Scientist: How does a small helical binder cover a greasy patch while satisfying the acidic residues around it? That is the problem on this SMI1/KNR4 family protein from Gammaproteobacteria.

The target sequence is: MRSFKSPEDLKSFPSDHPAKPLLTELVNGLTTFEGYDPDADGWVVLIDEGDIDKPLIDLWDDWTLLDVPWEGVMKVDGFYEVIFLANNQFGIVFVVPIQPWLPPHYRSALEEHLDP

The starting minibinder is: RAESELFLFFLAAQSGGNPELFAAYMDAYEEIVENNEDGDGELSPEEIRELFRLFAKIKEEFRQQ

Folding the sequences together gives this model.
């Protein structure tokens, strides 16, 4: 899975990837935020096909996306945005493509959060 | 760092640099916080879910323009 903390992280990301427009929007928003510091505020993580059952990188060795206590979920342009705020320390926006490879139980959990 | 400050990073990201969208997010957030009569700025789980539902609705409305 891939973390995006600055426009620099977008430069190496494939321009034909379906998530590139949303990731660019989110990072552009963050960089216009006065005083933005990703280590103190938060960043964006792409959960792509190979990542869905893997531990979240560098944060929790045994946690998957479903183990995270989400603050909220939004559905934007064929993606889920899953919001996690780590106990007043930092935040993460997980970007999850709505694709056939997304396991049904992940999709059900995310859709339930949208409309319980 | 306070929960309200962490929401600012998220709202900035969701705005994509669009100041009208950011202002709309801020208005919705501030209204819910002002209606929290406990006075410490701590939102209930239900208030947080309503807030994110409003954020998604606001973003979709702006994208329809």
């Amino acid at each position: 899975m891939r973390s995006f903390k600055s426009p620099e992280d977008l430069k190496s990301f494939p321009s034909d990837h379906p998530a590139k427009p949303l990731l660019t929007e989110l990072v552009n928003g963050l960089t216009t935020f006065e005083g933005y510091d990703p280590d103190a505020d938060g960043w964006v993580v792409l959960i792509d096909e190979g990542d869905i059952d893997k531990p979240l990188i560098d944060l929790w060795d045994d946690w998957t996306l479903l183990d995270v206590p989400w603050e909220g979920v939004m559905k934007v342009d064929g993606f889920y945005e899953v919001i996690f705020l780590a106990n007043n320390q930092f935040g993460i926006v997980f970007v999850v493509p709505i694709q056939p490879w997304l396991p049904p139980h992940y999709r059900s959990a995310l859709e339930e959060h949208l409309d319980p | 760092r306070a929960e309200s400050e962490l929401f600012l990073f998220f709202l900035a990201a969701q705005s994509g640099g669009n100041p009208e969208l950011f202002a709309a997010y801020m208005d919705a957030y501030e209204e819910i916080v002002e209606n929290n009569e406990d006075g410490d700025g701590e939102l209930s789980p239900e208030e947080i879910r309503e807030l994110f539902r409003l954020f998604a609705k606001i973003k979709e409305e702006f994208r329809q323009q």

Colleague: The binder's first helix lies against target L30, F33 and L85, while its third covers target M74 and reaches the acidic rim. All structures and effects on binding here are computed predictions, not laboratory measurements.

Scientist: Take A2M/A13R/A56V. Binder A2 grazes target N88, A13 rests on target L26 and L30, and A56 on target M74. What happens?

Colleague: Predicted affinity is lower, and the mutant cannot be placed reliably. A charged arginine may suit those leucines poorly, though any of the mutations could contribute.

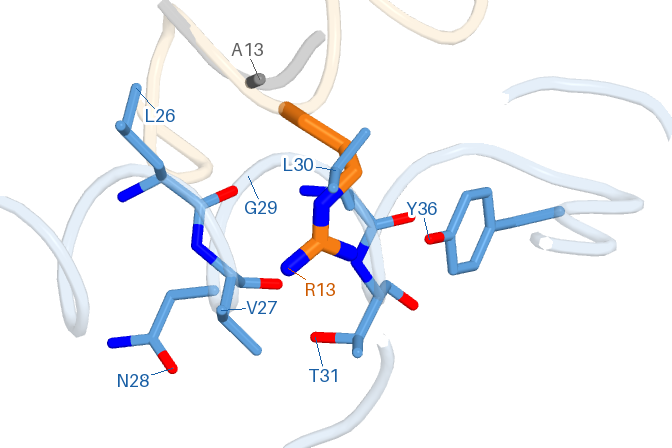
A13R is overlaid on the earlier pose near target L26 and L30, with the old side chain gray, the new one orange and target residues blue. Here and below, any dashes link polar atoms that lie close in one sampled model; the text counts only contacts that most of the models share.

Scientist: And G16N/F52L/A56V? Binder G16 skirts target E25, N28 and G29, F52 covers target E71, G72 and I83, and A56 meets target M74.

Colleague: The modelled interaction gets much weaker, with no dependable pose. Losing the broad ring over the target's strands is one plausible cause.

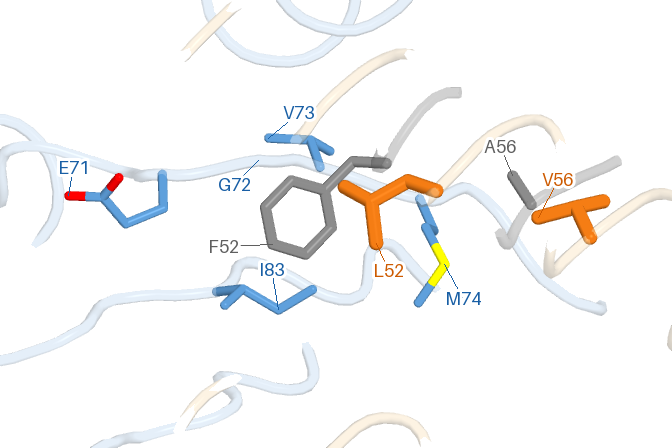
F52L and A56V appear beside target G72, M74 and I83.

Scientist: What about E3R/F10M/A12H? Binder E3 sits near the like charge of target E71, F10 touches target M74, I83 and V93, and A12 touches target F33.

Colleague: Predicted affinity is much higher, and this becomes the running best. Binder R3 forms a salt bridge with target E71 and hydrogen bonds to target N87 and the L85 backbone. Binder M10 settles against target G42, I83, G91 and I92, while H12 touches target T32 and F33 and hydrogen bonds to the target's G29 backbone. Turning repulsion into attraction probably helps, but the mutations share the credit.

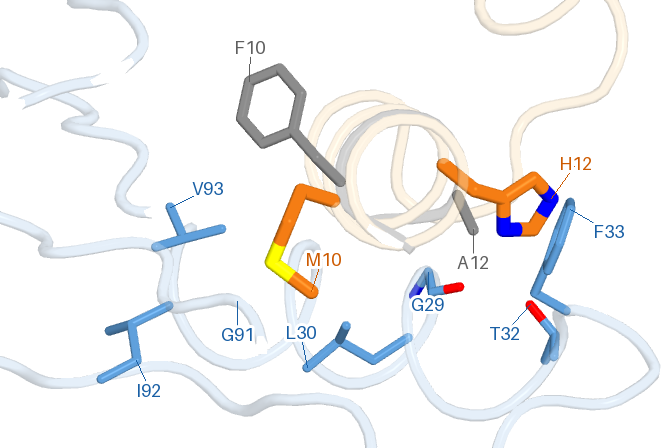
F10M and A12H are shown with target G29, T32, F33 and G91.

Scientist: From there, M10I/P45K/K59R? Binder M10 has those contacts, P45 has no steady partner, and K59 pairs with target E25 and E81.

Colleague: The modelled interaction gets weaker. Binder I10 touches target I83, G91 and V93 but leaves G42 and I92. Binder K45 stays free, and R59 keeps only the salt bridge to target E81. Branched isoleucine may fit less easily than flexible methionine.

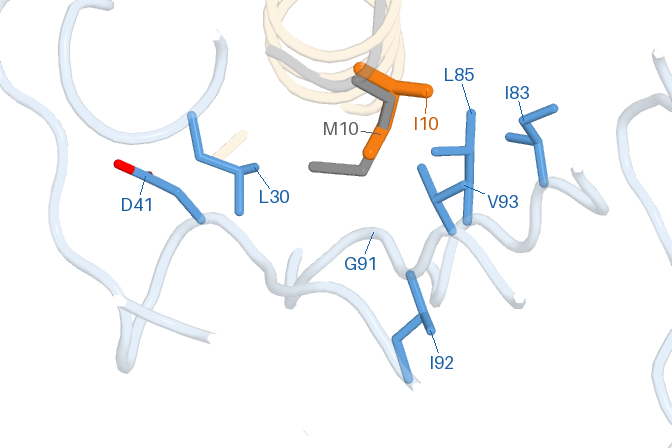
M10I is drawn with target I83, G91 and V93.

Scientist: How does A13G/F52Y/E60I fare? Binder A13 touches target L30, F52 lies on target G72, V73, M74 and I83, and E60 brushes target K75 to D77.

Colleague: Much lower predicted affinity results, without a trustworthy pose. Glycine may loosen the helix, and tyrosine may bury a hydroxyl without a partner.

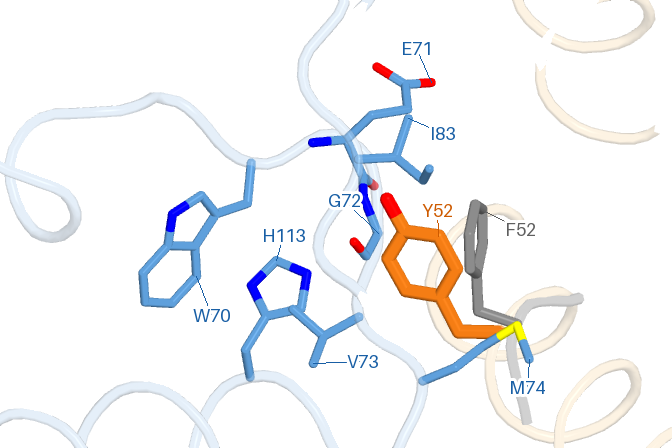
F52Y is overlaid on the earlier pose near target G72, M74 and I83.

Scientist: Consider H12R/A13D/A56M. Binder H12 contacts target G29, T32 and F33, A13 meets target L30, and A56 meets target M74.

Colleague: The modelled interaction gets far weaker, and the binder's placement is uncertain. Aspartate beside a leucine is a suspect, since stripping water from a charge is costly.

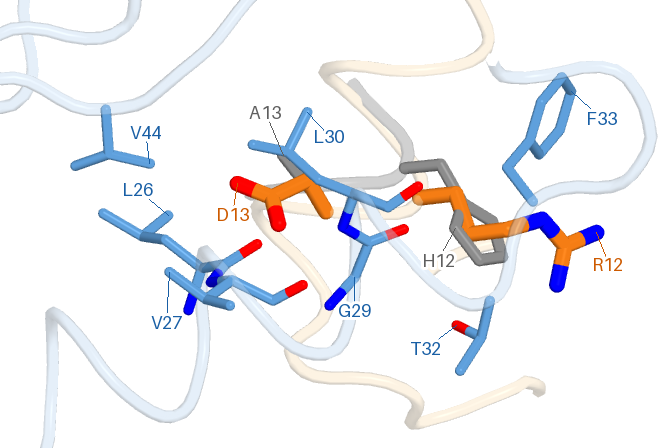
A13D and H12R are superimposed on the earlier pose beside target L30, T32 and F33.

Scientist: And F9M/A13I/K59R? Binder F9 nestles against target F33, Y36 and D41, A13 against target L30, and K59 bridges target E25 and E81.

Colleague: Predicted affinity is much lower. Binder I13 reaches target L26, L30 and V93, but M9 loses target Y36 and R59 loses target E81. The missing aromatic packing may outweigh what isoleucine adds.

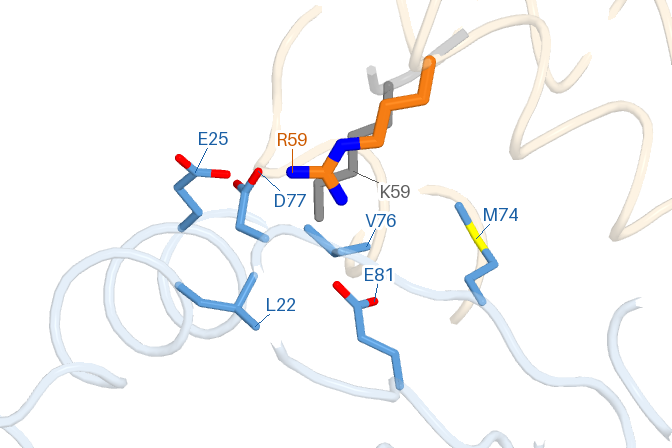
K59R appears with target E25, V76 and E81.

Scientist: What of R1T/R53H/E60K? Binder R1 pairs with target D41 and hydrogen bonds to the target backbone at G35 and N88. Binder R53 bonds to the target's L114 backbone, and E60 is peripheral.

Colleague: Here the modelled interaction gets much weaker. Binder T1 and K60 hold no steady contacts, while H53 rests on target L114 and P116. Losing the polar anchor at the binder's tip likely matters.

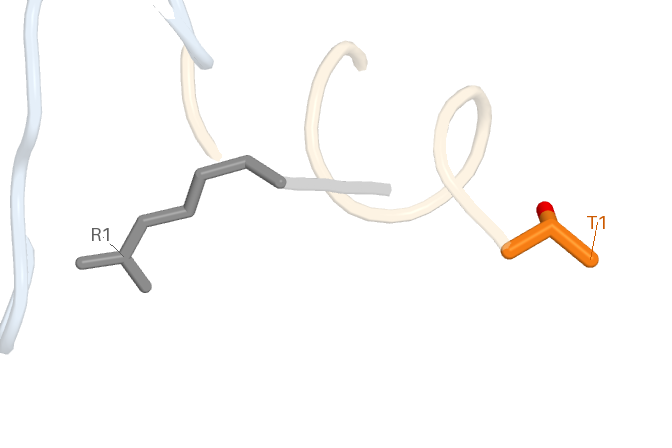
R1T is shown with the old binder laid onto the new pose and no target residue near enough to draw.

Scientist: Suppose it is R3Q/F7M/A13M. Binder R3 engages target E71, L85, N87 and N88, F7 touches target E71 and L85, and A13 touches target L30.

Colleague: Predicted affinity is about unchanged, so the running best stays. Binder M13 spans target L26, L30 and V93, but Q3 only leans on target N88, and M7 hardly reaches target L85. Gains and losses may cancel.

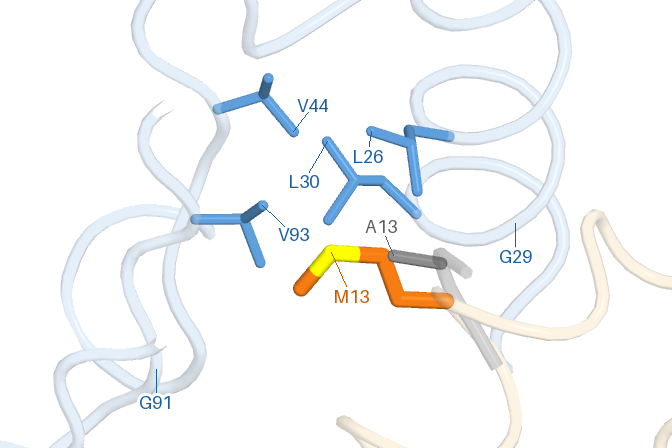
A13M is shown among target L26, L30 and V93.

Scientist: And R3Q/A13M/K59R? Binder R3 and A13 start with those same partners, and K59 pairs with target E25 and E81.

Colleague: The modelled interaction gets stronger, giving a new running best. Binder M13 again spans target L26, L30 and V93, Q3 hydrogen bonds to target N88, and R59 holds target V76 and E81. Filling that hydrophobic patch probably helps. The previous mutant also has M13, so the difference could come from keeping binder F7, adding R59, or both.

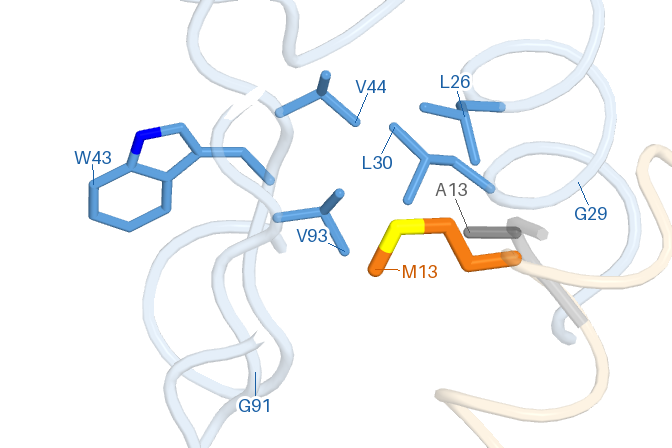
A13M is drawn with target L26, L30, V44 and V93.

Scientist: On that background, R1T/F9W/R59I? Binder R1 holds target A40 and D41, F9 sits among target L30, F33, Y36, D41 and G42, and R59 holds target V76 and E81.

Colleague: Predicted affinity is far lower, and no reliable arrangement emerges. Both arginines' salt bridges become impossible, and tryptophan may be too bulky for the phenylalanine's place.

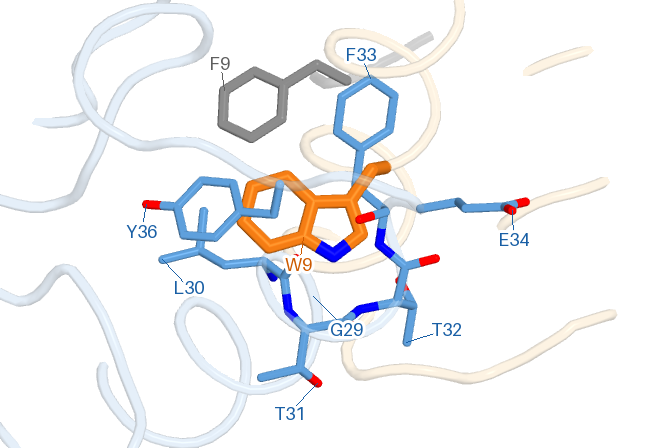
F9W is overlaid on the earlier pose near target L30, F33 and Y36.

Scientist: How about H12D/R49L/F52G? Binder H12 hydrogen bonds to target T32, R49 rests on target H113, and F52 covers target G72, M74 and I83.

Colleague: The modelled interaction gets much weaker, leaving the pose unresolved. Glycine removes a large hydrophobic surface, and aspartate probably cannot copy histidine's packing against target F33.

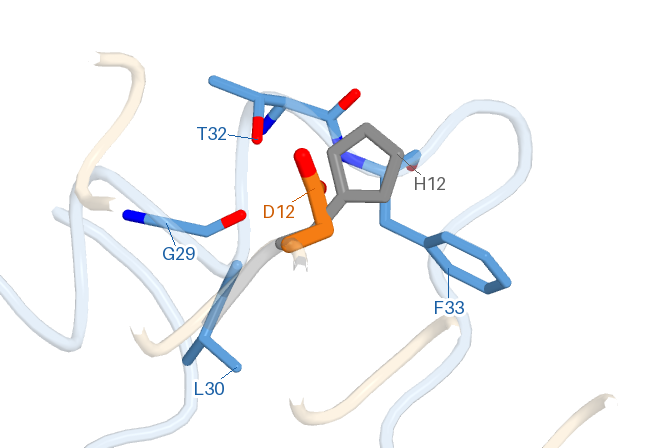
H12D is superimposed on the earlier pose beside target T32 and F33.

Scientist: Then R49L/F52L/R63K? Binder R49 and F52 start as before, and R63 pairs with target E25 and D77 while touching V76.

Colleague: This mutant has much lower predicted affinity. Both leucines keep their predecessors' partners, while binder K63 retains only target D77. The contacts explain the size of the drop poorly, though leucine may cover the same surface less fully than a ring.

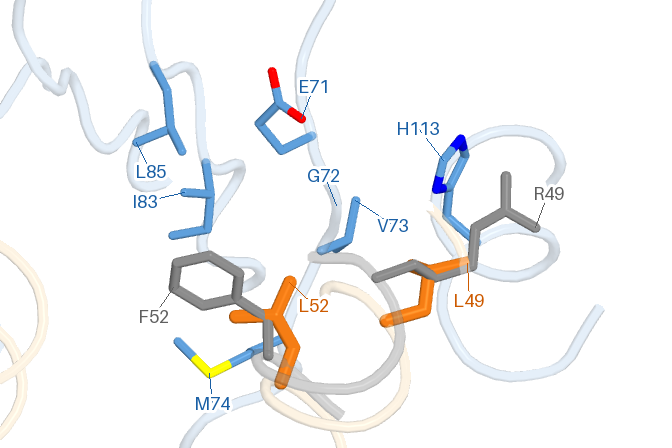
F52L and R49L appear with target M74, I83 and H113.

Scientist: What does M13Y/G16Y/Y25L do? Binder M13 contacts target L26, L30 and V93, G16 skirts target E25, N28 and G29, and Y25 grazes target M74.

Colleague: The modelled interaction gets far weaker. Yet binder Y13 keeps those partners and hydrogen bonds to the target backbone at W43 and V93, while Y16 engages target E25, L26, N28 and E81. Binder L25 has no steady partner, and R59 leaves target V76. These contacts do not account for the result; strain from the bulky rings is possible.

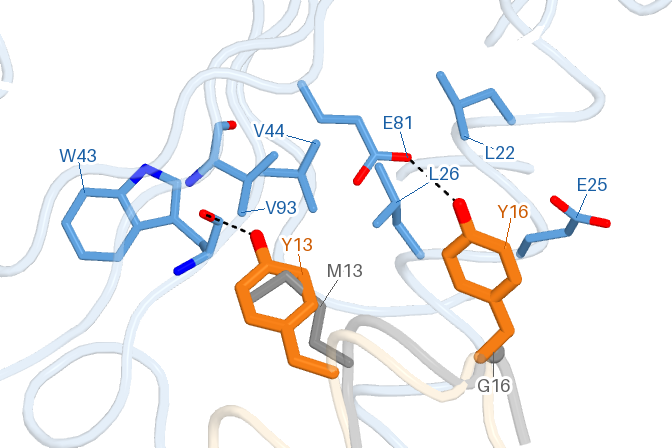
M13Y and G16Y are shown with target E25, L26, W43, E81 and V93.

Scientist: And F9M/M10I/R49Q? Binder F9 occupies its site by target F33 and G42, M10 touches target L85 and G91, and R49 touches target H113.

Colleague: Predicted affinity comes out much lower. Binder M9 loses target G42, and I10 trades target G91 for I83, although Q49 adds a hydrogen bond to the target's V73 backbone. The first helix may sit less snugly against those glycines.

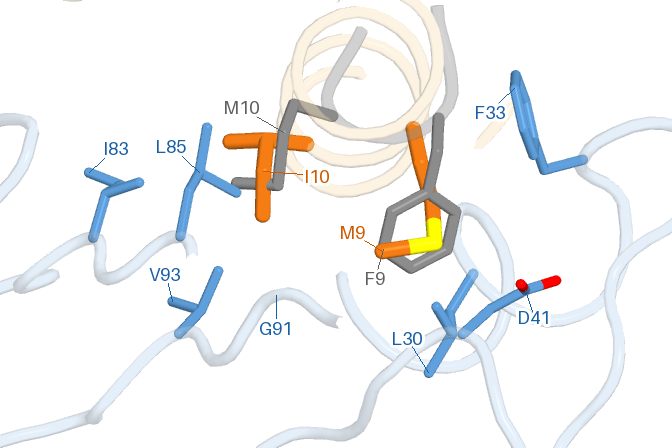
F9M and M10I are drawn with target F33, I83, L85 and G91.

Scientist: Take F7I/L8Q/F9M. Binder F7 rests on target L85, L8 on target F33, and F9 sits as before.

Colleague: The modelled interaction gets weaker. Binder I7 only brushes target L85, Q8 still meets target F33, and M9 again misses target G42. Reduced hydrophobic coverage is a reasonable reading.

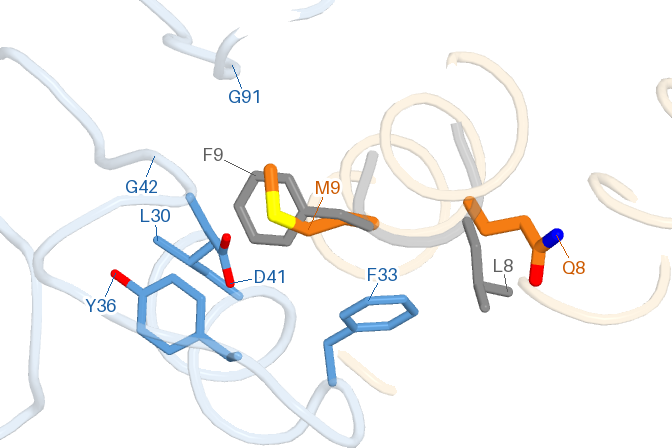
F9M and L8Q appear beside target F33, Y36 and G42.

Scientist: What about L6M/Q14L/P45K? Binder L6 touches target L85, N88 and F90, Q14 touches target M74, and P45 has no lasting contact.

Colleague: Predicted affinity is higher, so this becomes the running best. Binder M6 and L14 keep the same partners, K45 makes no steady contact, and F52 gains target L85. The contacts say little, but leucine may suit target M74 better than polar glutamine does.

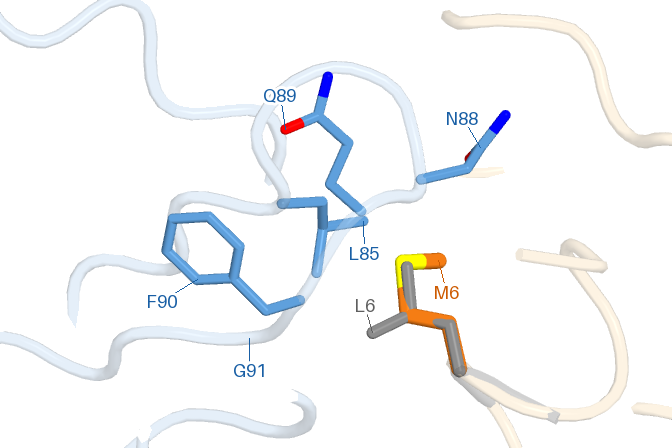
L6M is shown with target L85, N88 and F90.

Scientist: And F7M/F9M/R49Q? Binder F7 now just grazes target L85, F9 contacts target L30, F33, Y36, D41, G42 and G91, and R49 meets target H113.

Colleague: With these, the modelled interaction gets weaker. Binder M7 remains marginal, M9 loses target Y36, G42 and G91, and Q49 only skims the surface. Binder H12 also trades its hydrogen bonds with target T32 for the G29 backbone. Methionine again seems a poor substitute for the ring at binder position 9.

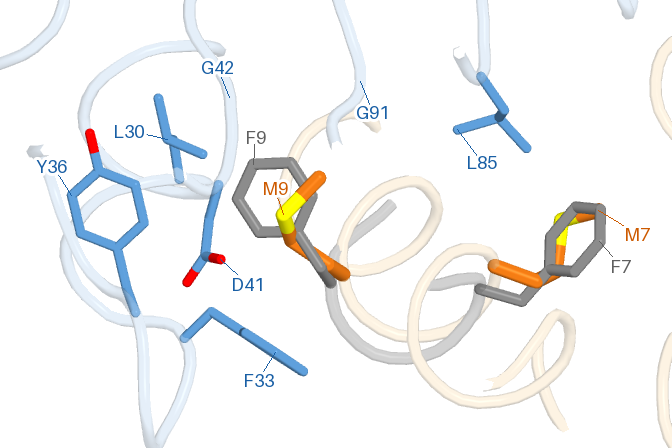
F9M and F7M are drawn with target Y36, G42, L85 and G91.

Scientist: Which design is best overall?

Colleague: The one that accumulates E3R/F10M/A12H, then R3Q/A13M/K59R, then L6M/Q14L/P45K. Its predicted affinity is much higher than the starting design's, and its interface is modelled with confidence.

Its sequence is: RAQSEMFLFMLHMLSGGNPELFAAYMDAYEEIVENNEDGDGELSKEEIRELFRLFAKIREEFRQQ

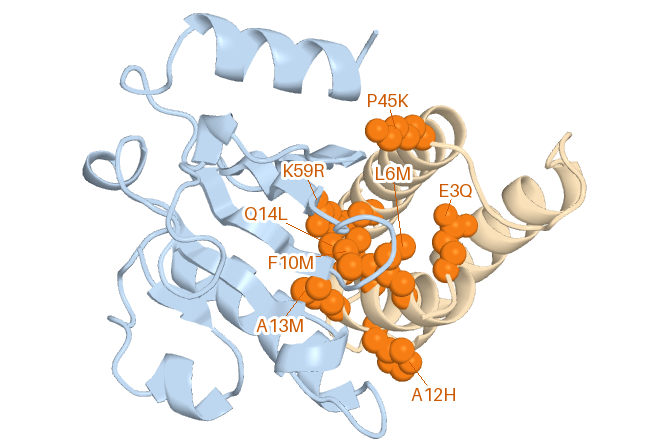
The whole final complex shows the target in pale blue and the binder in pale orange, with side chains that differ from the start as orange spheres.

Scientist: So what does this target want from a binder?

Colleague: The predictions favor a hydrophobic center with polar anchors, though every mutation comes in a group, so single roles are inferred. They favor phenylalanine at binder position 9, by target F33 and Y36, and at 52, over target M74 and I83. Every mutant replacing either has lower predicted affinity. Flexible methionines suit binder positions 6, 10 and 13, with leucine at 14 and histidine at 12, beside target T32 and F33.

Around the rim, they favor arginines at binder positions 1, 59 and 63, facing target D41, E81 and D77 respectively, and glutamine or arginine at binder position 3. They argue against an acid near target E71, and against charge, glycine or a bulky ring at binder position 13. Extra contacts alone do not ensure a stronger modelled interaction.